# Fitting a minibinder to a Legionellales methyltransferase

The starting design is an 85-residue minibinder that lays two helices and a loop against its target, the methylated-DNA--[protein]-cysteine S-methyltransferase of a Legionellales bacterium.

Target sequence: MLNYSIISSPIGKLCVVKSNKGVRRILFANNYTFETYLQNNFPHEKIVKNNFELKKVSNQIHEYFDLSRKEFSLDIDIQLSSFYITALTKVIEIPYGETSSYKSIAIKTGNPNASRAVGNANANNPLPIIIPCHRVIANDGSIGGYGGGLQTKRFLLELEGSL

Starting design: VLEVLGIKLTYDERRALLKEVADELEMRLVELEEAIDDADDEAEKAALDEEWDEAAEEFNTFNQLIQSDNYEAAVKFALDYRARQ

Folding the sequences together gives this model.
Amino acid sequence: MLNYSIISSPIGKLCVVKSNKGVRRILFANNYTFETYLQNNFPHEKIVKNNFELKKVSNQIHEYFDLSRKEFSLDIDIQLSSFYITALTKVIEIPYGETSSYKSIAIKTGNPNASRAVGNANANNPLPIIIPCHRVIANDGSIGGYGGGLQTKRFLLELEGSL
Amino acid sequence: VLEVLGIKLTYDERRALLKEVADELEMRLVELEEAIDDADDEAEKAALDEEWDEAAEEFNTFNQLIQSDNYEAAVKFALDYRARQ
Repeated sequence: MLNYSIISSPIGKLCVVKSNKGVRRILFANNYTFETYLQNNFPHEKIVKNNFELKKVSNQIHEYFDLSRKEFSLDIDIQLSSFYITALTKVIEIPYGETSSYKSIAIKTGNPNASRAVGNANANNPLPIIIPCHRVIANDGSIGGYGGGLQTKRFLLELEGSL
Repeated sequence: VLEVLGIKLTYDERRALLKEVADELEMRLVELEEAIDDADDEAEKAALDEEWDEAAEEFNTFNQLIQSDNYEAAVKFALDYRARQ
């Protein structure tokens, strides 16, 4: 069973999804309703809107956007490959207001030639904002891609004072 | 027990199969990127780059099935992948 809540933010509405083990998804607004998206993406799960169950998650996201929180204290429930987990674990370690390069993350995974694979892991990050893939930029200082779009990535970097 | 393509899998067997295939697909991306970096010939590099894109699309499709708990489709994908190897 999954619980979800829809929250407002400066980057638009976000849908946060939680299992009994932790945060499972953060979704950016798109052309579909969040309910339609969840039904299509979790066809074998019971999915219930429950603002109370998501209160801790939504509060921390609001605190992040109002500049009173720089680190998250939330359990996460993600199912990823070994490299994917390793890469995103190194991304979590990037401090608020700092950036790292795809190359630097690849080196930290023990796969120094895997910068594109790190980029692919970032593009498929199930928990944007909480796992701060927006803090990973190209080695030449250019922003690179982002699953929520470049405008959102720029906003998050500017919010944190790193751009 | 899940049965796909005439194969019955326990929960643990299903999880192991999905993880093994996910790991193989993603490591293929890492290996292809290394091969691209090592290639000197532009035609070889372009062919490897196209192969990387195809491998990434294959991995991302599979990962989406796993992450959406579509275990029957994910197991079918994994078994089809194994049959091609």

The binder's first helix runs past the target's Ser81 to Tyr84 and on to Asn113 through Ala117. Its second helix reaches from the target's Arg116, past Asn120 and Asn124, to Gln79 and Asn41. The loop that follows meets the target's Arg24, His44 and Glu45. Every structure and change in binding described here comes from computation, with nothing measured.

## Polar contacts along the helices and loop

What happens when D23Y and D69H replace two of the binder's acids with rings? Asp23 hydrogen-bonds to the target's Ser82, while Asp69 forms a salt bridge with the target's Arg24, close to its like-charged Glu45. The variant ranks lower, and the starting design remains the working design. No reliable pose emerges. Losing either carboxylate could be responsible.

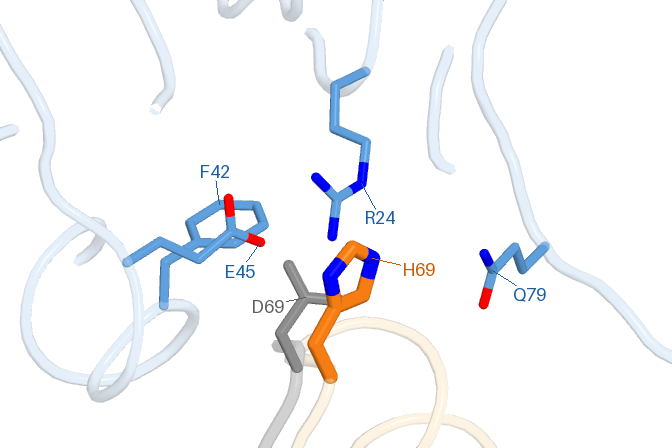
D69H near the target's Arg24, Phe42, Glu45 and Gln79, with the old side chain gray, the new one orange and target residues blue. Here and below, any dashes link polar atoms that lie close in one sampled model; a bond that most other predictions lack is treated as absent in the text.

How does the binder respond to E26K, V30I and D69E together? Glu26 hydrogen-bonds to the target's Ser81 and Tyr84 backbone and rests against its Phe83. Val30 touches the target's Ala114, and Asp69 pairs with its Arg24. Predicted affinity falls sharply, and the variant cannot be placed with confidence. The charge reversal is a plausible culprit, since lysine cannot accept hydrogen bonds as glutamate does, but the swaps are not separated.

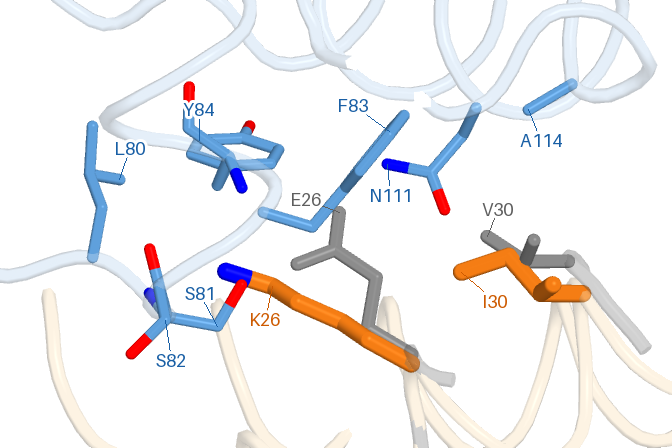
E26K and V30I, overlaid on the earlier pose, near the target's Ser81, Phe83, Tyr84 and Ala114.

What do L29F and N60H do? The binder's Leu29 only grazes the target's Asn120, whereas its Asn60 hydrogen-bonds to both Asn120 and Asn124. This pair is predicted to weaken binding greatly, leaving the pose uncertain. Either ring might crowd the area around the target's Asn120, and histidine may not reproduce the amide's bonding geometry.

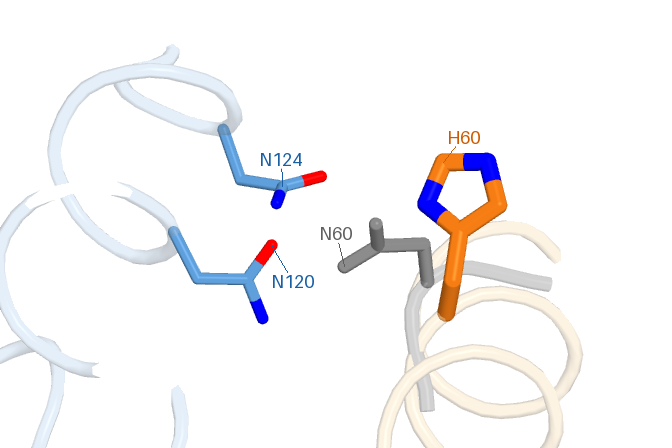
N60H beside the target's Asn120 and Asn124.

What about V30L alone, which lengthens the binder side chain touching the target's Ala114? The swap is expected to enhance affinity, and this variant becomes the working design. Leu30 now lies against the target's Phe83. Its extra reach probably lets it cover aromatic surface that valine misses, outweighing lost packing at the binder's Glu26, Glu33 and Asn70.

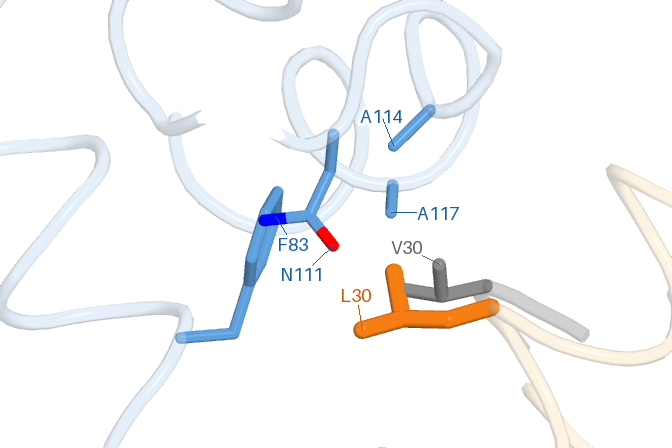
V30L among the target's Phe83, Asn111, Ala114 and Ala117.

Where do D53I, S68K and D69E take this design? The binder's Asp53 and Asp69 form salt bridges with the target's Arg116 and Arg24, respectively, and its Ser68 rests on the target's Asn41. The combination ranks lower and is dropped. Lys68 and Glu69 keep the old partners, but Ile53 scarcely reaches the target's Arg116. That missing charge pair may contribute, though the other swaps could too.

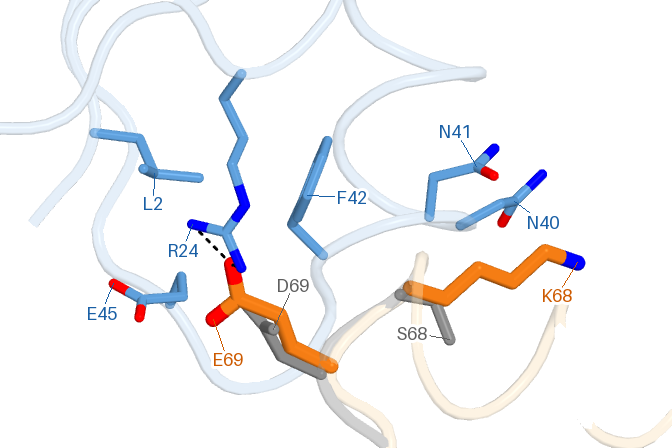
D69E and S68K near the target's Arg24, Asn41, Phe42 and Glu45.

How do D23E and E26T compare with the binder's Asp23, bonded to the target's Ser82, and Glu26, bonded to its Ser81 and the backbone of Phe83 and Tyr84? Predicted affinity stays about level, so the working design is unchanged. Glu23 keeps the bonds to Ser82. Thr26 gives up the backbone bonds but still bonds to Ser81 and nestles against both aromatic rings. A charge at binder position 26 therefore seems dispensable, at least in this pairing.

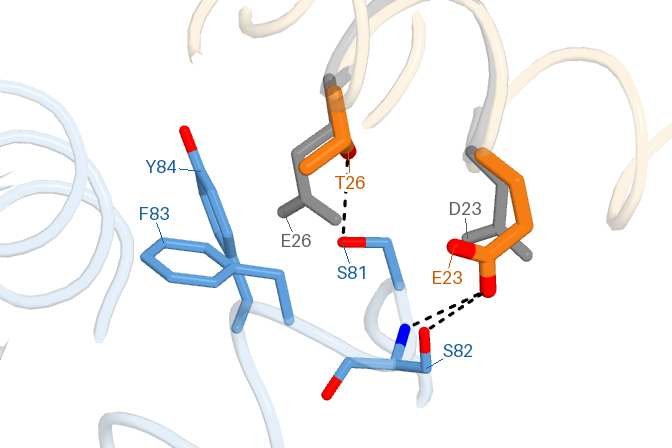
E26T and D23E beside the target's Ser81, Ser82, Phe83 and Tyr84.

## The face of the second helix

What follows from N60F alone? In the working design, the binder's Asn60 hydrogen-bonds to the target's Tyr84, Asn120 and Asn124. The swap is predicted to be severely damaging, with no dependable pose, and is discarded. Phenylalanine is bulkier and cannot make those bonds. Together with the histidine variant, this suggests a site suited to a small polar side chain.

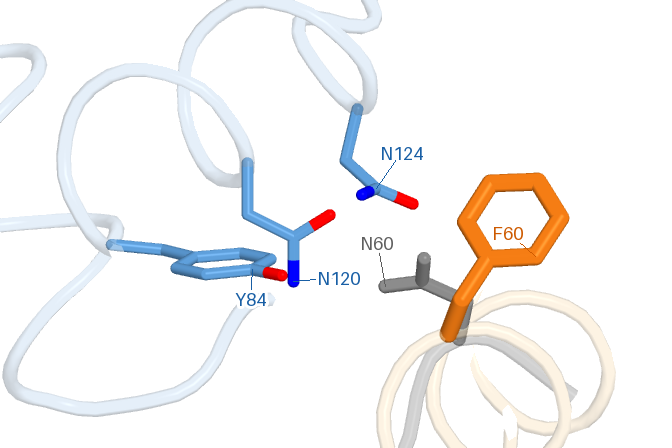
N60F near the target's Tyr84, Asn120 and Asn124.

How does the binder fare with R15K and W52S? Its Arg15 has no consistent partner, while its Trp52 lies against the target's Arg116 and Asn120. The variant ranks far lower and has no convincing placement. Removing the indole is the likelier cause, because serine cannot supply a broad surface for arginine to rest on, although R15K is not tested separately.

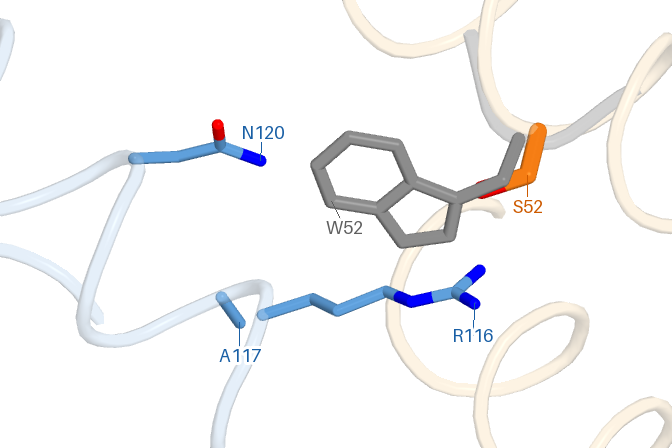
W52S near the target's Arg116, Ala117 and Asn120.

What comes of making two binder glutamines hydrophobic with Q64F and Q67L? Gln64 only brushes the target's Asn41, and Gln67 hydrogen-bonds through its backbone to the target's Arg25. The pair is predicted to strengthen binding, and both swaps enter the working design. Leu67 settles against the target's Ile78 and Pro126, while Phe64 still makes only slight contact with Asn41. Covering that nonpolar patch may explain the gain, but neither swap is isolated. Meanwhile, the binder's Arg15 gains a backbone bond to the target's Gln79, and its Asn60 keeps only the target's Asn120 as a hydrogen-bond partner.

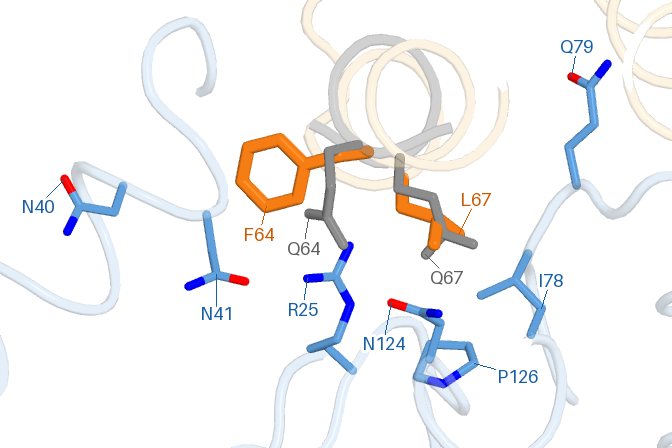
Q67L and Q64F near the target's Arg25, Asn41, Ile78 and Pro126.

What is the effect of W52K, N60Y and L67P? The binder's Trp52 covers the target's Arg116, Asn60 bonds to its Asn120, and Leu67 touches its Ile78 and Pro126. Expected affinity drops steeply, no trustworthy pose is found, and the variant is set aside. Any of the swaps could hurt: lysine brings positive charge toward an arginine, tyrosine again puts a ring at position 60, and proline tends to disrupt helices.

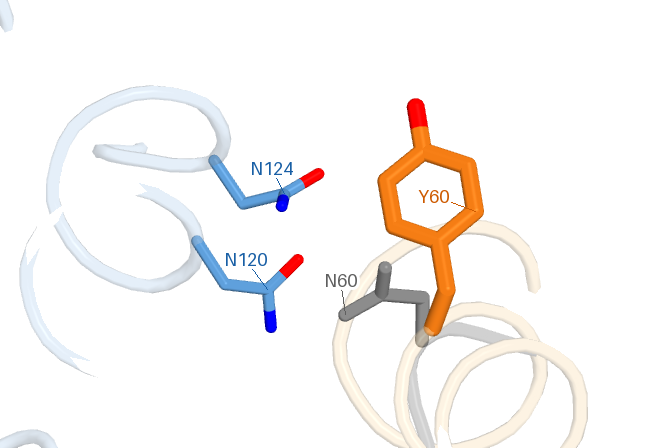
N60Y, overlaid on the earlier pose, beside the target's Asn120 and Asn124.

## Around the ends of the helices

What does S68N change, given that the binder's Ser68 touches the target's Asn41 and bonds to its backbone? The swap is predicted to be tolerated, without a gain, and serine stays. Asn68 bonds to the target's Arg25 instead and lies against its Asn41 and Phe42. Trading one polar contact for another apparently comes out even.

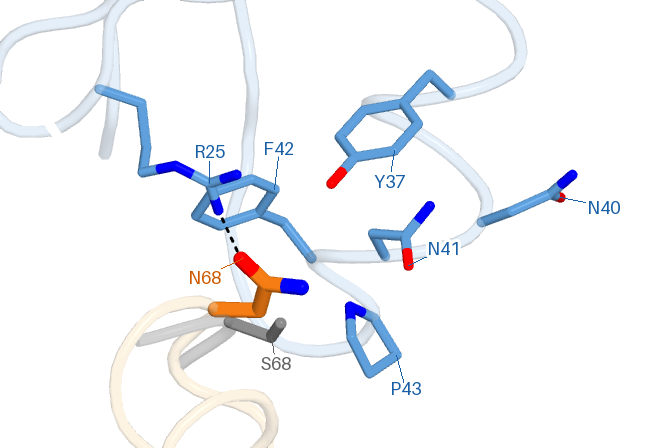
S68N near the target's Arg25, Asn41, Phe42 and Pro43.

How do R15Q, E33D and D37E play out on the first helix? The binder's Arg15 bonds through its backbone to the target's Gln79, and its Asp37 touches the target's Asn113. Its Glu33 lies along the target's Asn113, Ala114 and Arg116 and bonds to the backbone from Ser115 to Ala117. The trio is predicted to be advantageous and is carried into the working design.

Gln15 now hydrogen-bonds to the target's Gln79, and Glu37 stays on its Asn113. The shorter Asp33 retains only the contact with Ala114. Elsewhere, the binder's Glu34 gains a bond to the target's Asn113, and Trp52 regains contact with its Asn120. The helix may sit more comfortably, but with those backbone bonds gone, the contacts do not clearly explain the gain or credit any one swap.

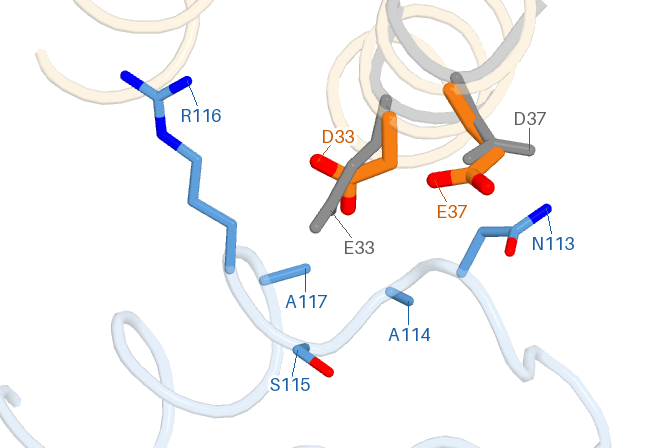
E33D and D37E along the target's Asn113, Ala114, Ser115, Arg116 and Ala117.

What happens with L67F, where the binder's leucine now lightly touches several target residues, including Ile78, Leu80 and Pro126? The swap is expected to reduce affinity, so leucine stays. Phe67 lies against the target's Leu80 and Tyr84 and makes a backbone bond to its Arg24, while the binder's Asn63 loses contact with Tyr84. The larger, rigid ring may displace a neighbor in a space that leucine fits more easily.

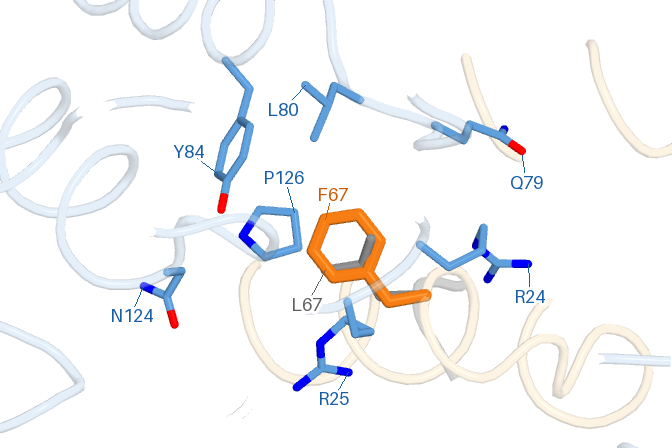
L67F among the target's Arg24, Leu80, Tyr84 and Pro126.

## The acidic contacts and their neighbors

How do E26W, D49E and D69Y behave together? The binder's Glu26 bonds to the target's Ser81 and nearby backbone, while Asp49 and Asp69 pair with the target's Arg116 and Arg24, respectively. The variant ranks much lower and is not kept. Glu49 preserves its salt bridge, but Tyr69 has none, though it bonds to the target's Asp77. Trp26 replaces hydrogen bonds with packing against the target's Phe83, Tyr84 and Ala117. The binder's Gln15, Asp23 and Leu30 also lose contacts, suggesting that the added bulk shifts the first helix.

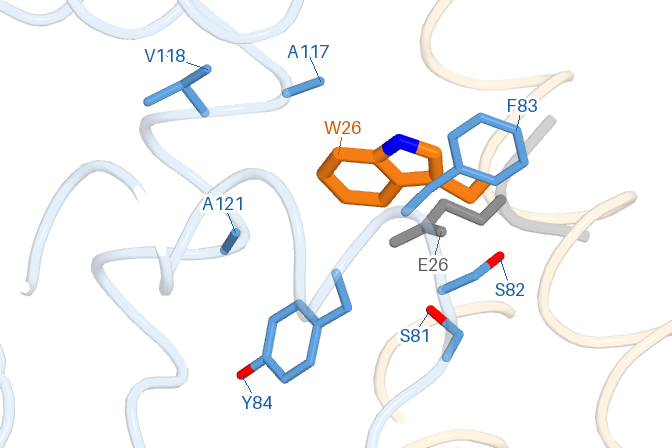
E26W near the target's Ser81, Phe83, Tyr84 and Ala117.

How does S68N fare in the present working design, where the binder's Ser68 still bonds to the backbone of the target's Asn41? Predicted affinity again hardly moves, and serine is retained. Asn68 bonds to the target's Arg25 and Asn41 and touches its Phe42. Those gains may be offset as the binder's Phe64 loses the target's Asn41 and Asn70 loses its His44.

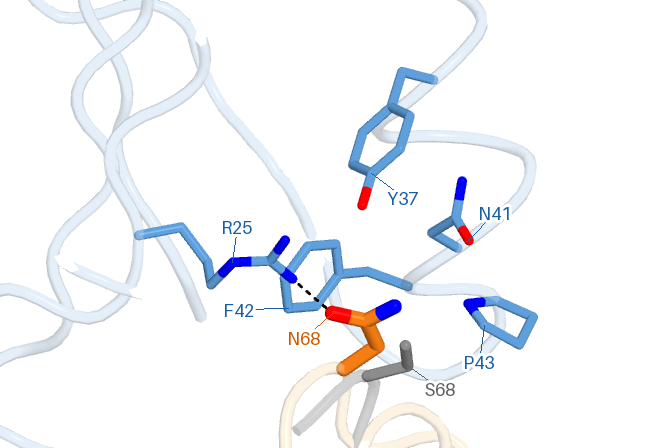
S68N beside the target's Arg25, Asn41, Phe42 and Pro43.

What does D49E do by itself to the binder's salt bridge with the target's Arg116? The variant ranks about the same and is not adopted. Glu49 keeps the bridge and adds packing, but the binder's Asp53 loses its own bridge to that arginine, so the changes plausibly cancel. This points toward E26W, D69Y or both as the trouble in the earlier combination.

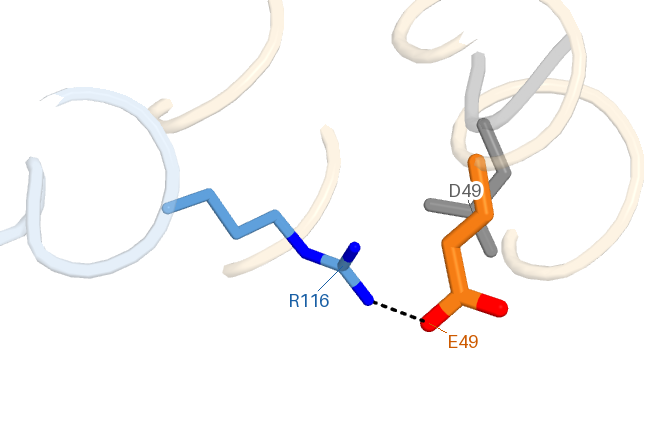
D49E beside the target's Arg116.

## What this target asks of a binder

The best design carries R15Q, V30L, E33D, D37E, Q64F and Q67L. It ranks far higher than the start, and its interface is predicted with confidence.

Final design: VLEVLGIKLTYDERQALLKEVADELEMRLLELDEAIEDADDEAEKAALDEEWDEAAEEFNTFNFLILSDNYEAAVKFALDYRARQ

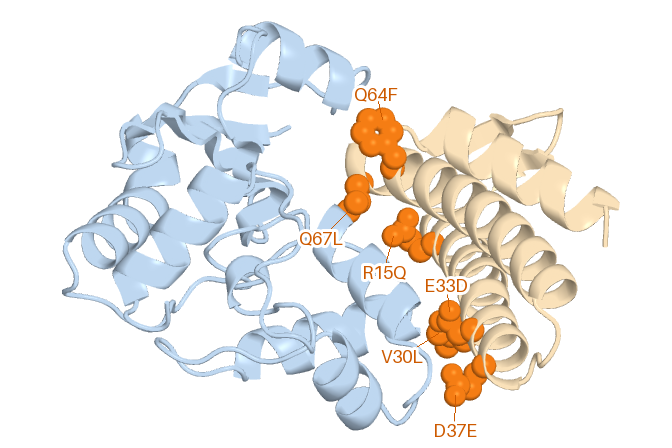
The final complex, with the target pale blue, the binder pale orange and the side chains that differ from the start shown as orange spheres.

On the first helix, the predictions favor leucine at binder position 30, reaching the target's Phe83. Hydrogen-bonding side chains suit positions 23 and 26, facing the target's Ser81 and Ser82. Gln15, Asp33 and Glu37 are supported only as a group.

On the second helix, the predictions favor Trp52 with acids at 49 and 53 around the target's Arg116, and the small polar Asn60 facing its Asn120. Leu67, introduced with Phe64, suits the patch near the target's Ile78 and Pro126. Position 68 accepts serine or asparagine, and Asp69 supplies the loop's salt bridge to the target's Arg24.

The clearest swaps to avoid are phenylalanine at binder positions 60 and 67, each predicted to be damaging alone. Other rings at 60, lysine or tryptophan at 26, and replacements for Trp52, Asp53 or Asp69 appear only in lower-ranking combinations, so their individual costs remain uncertain.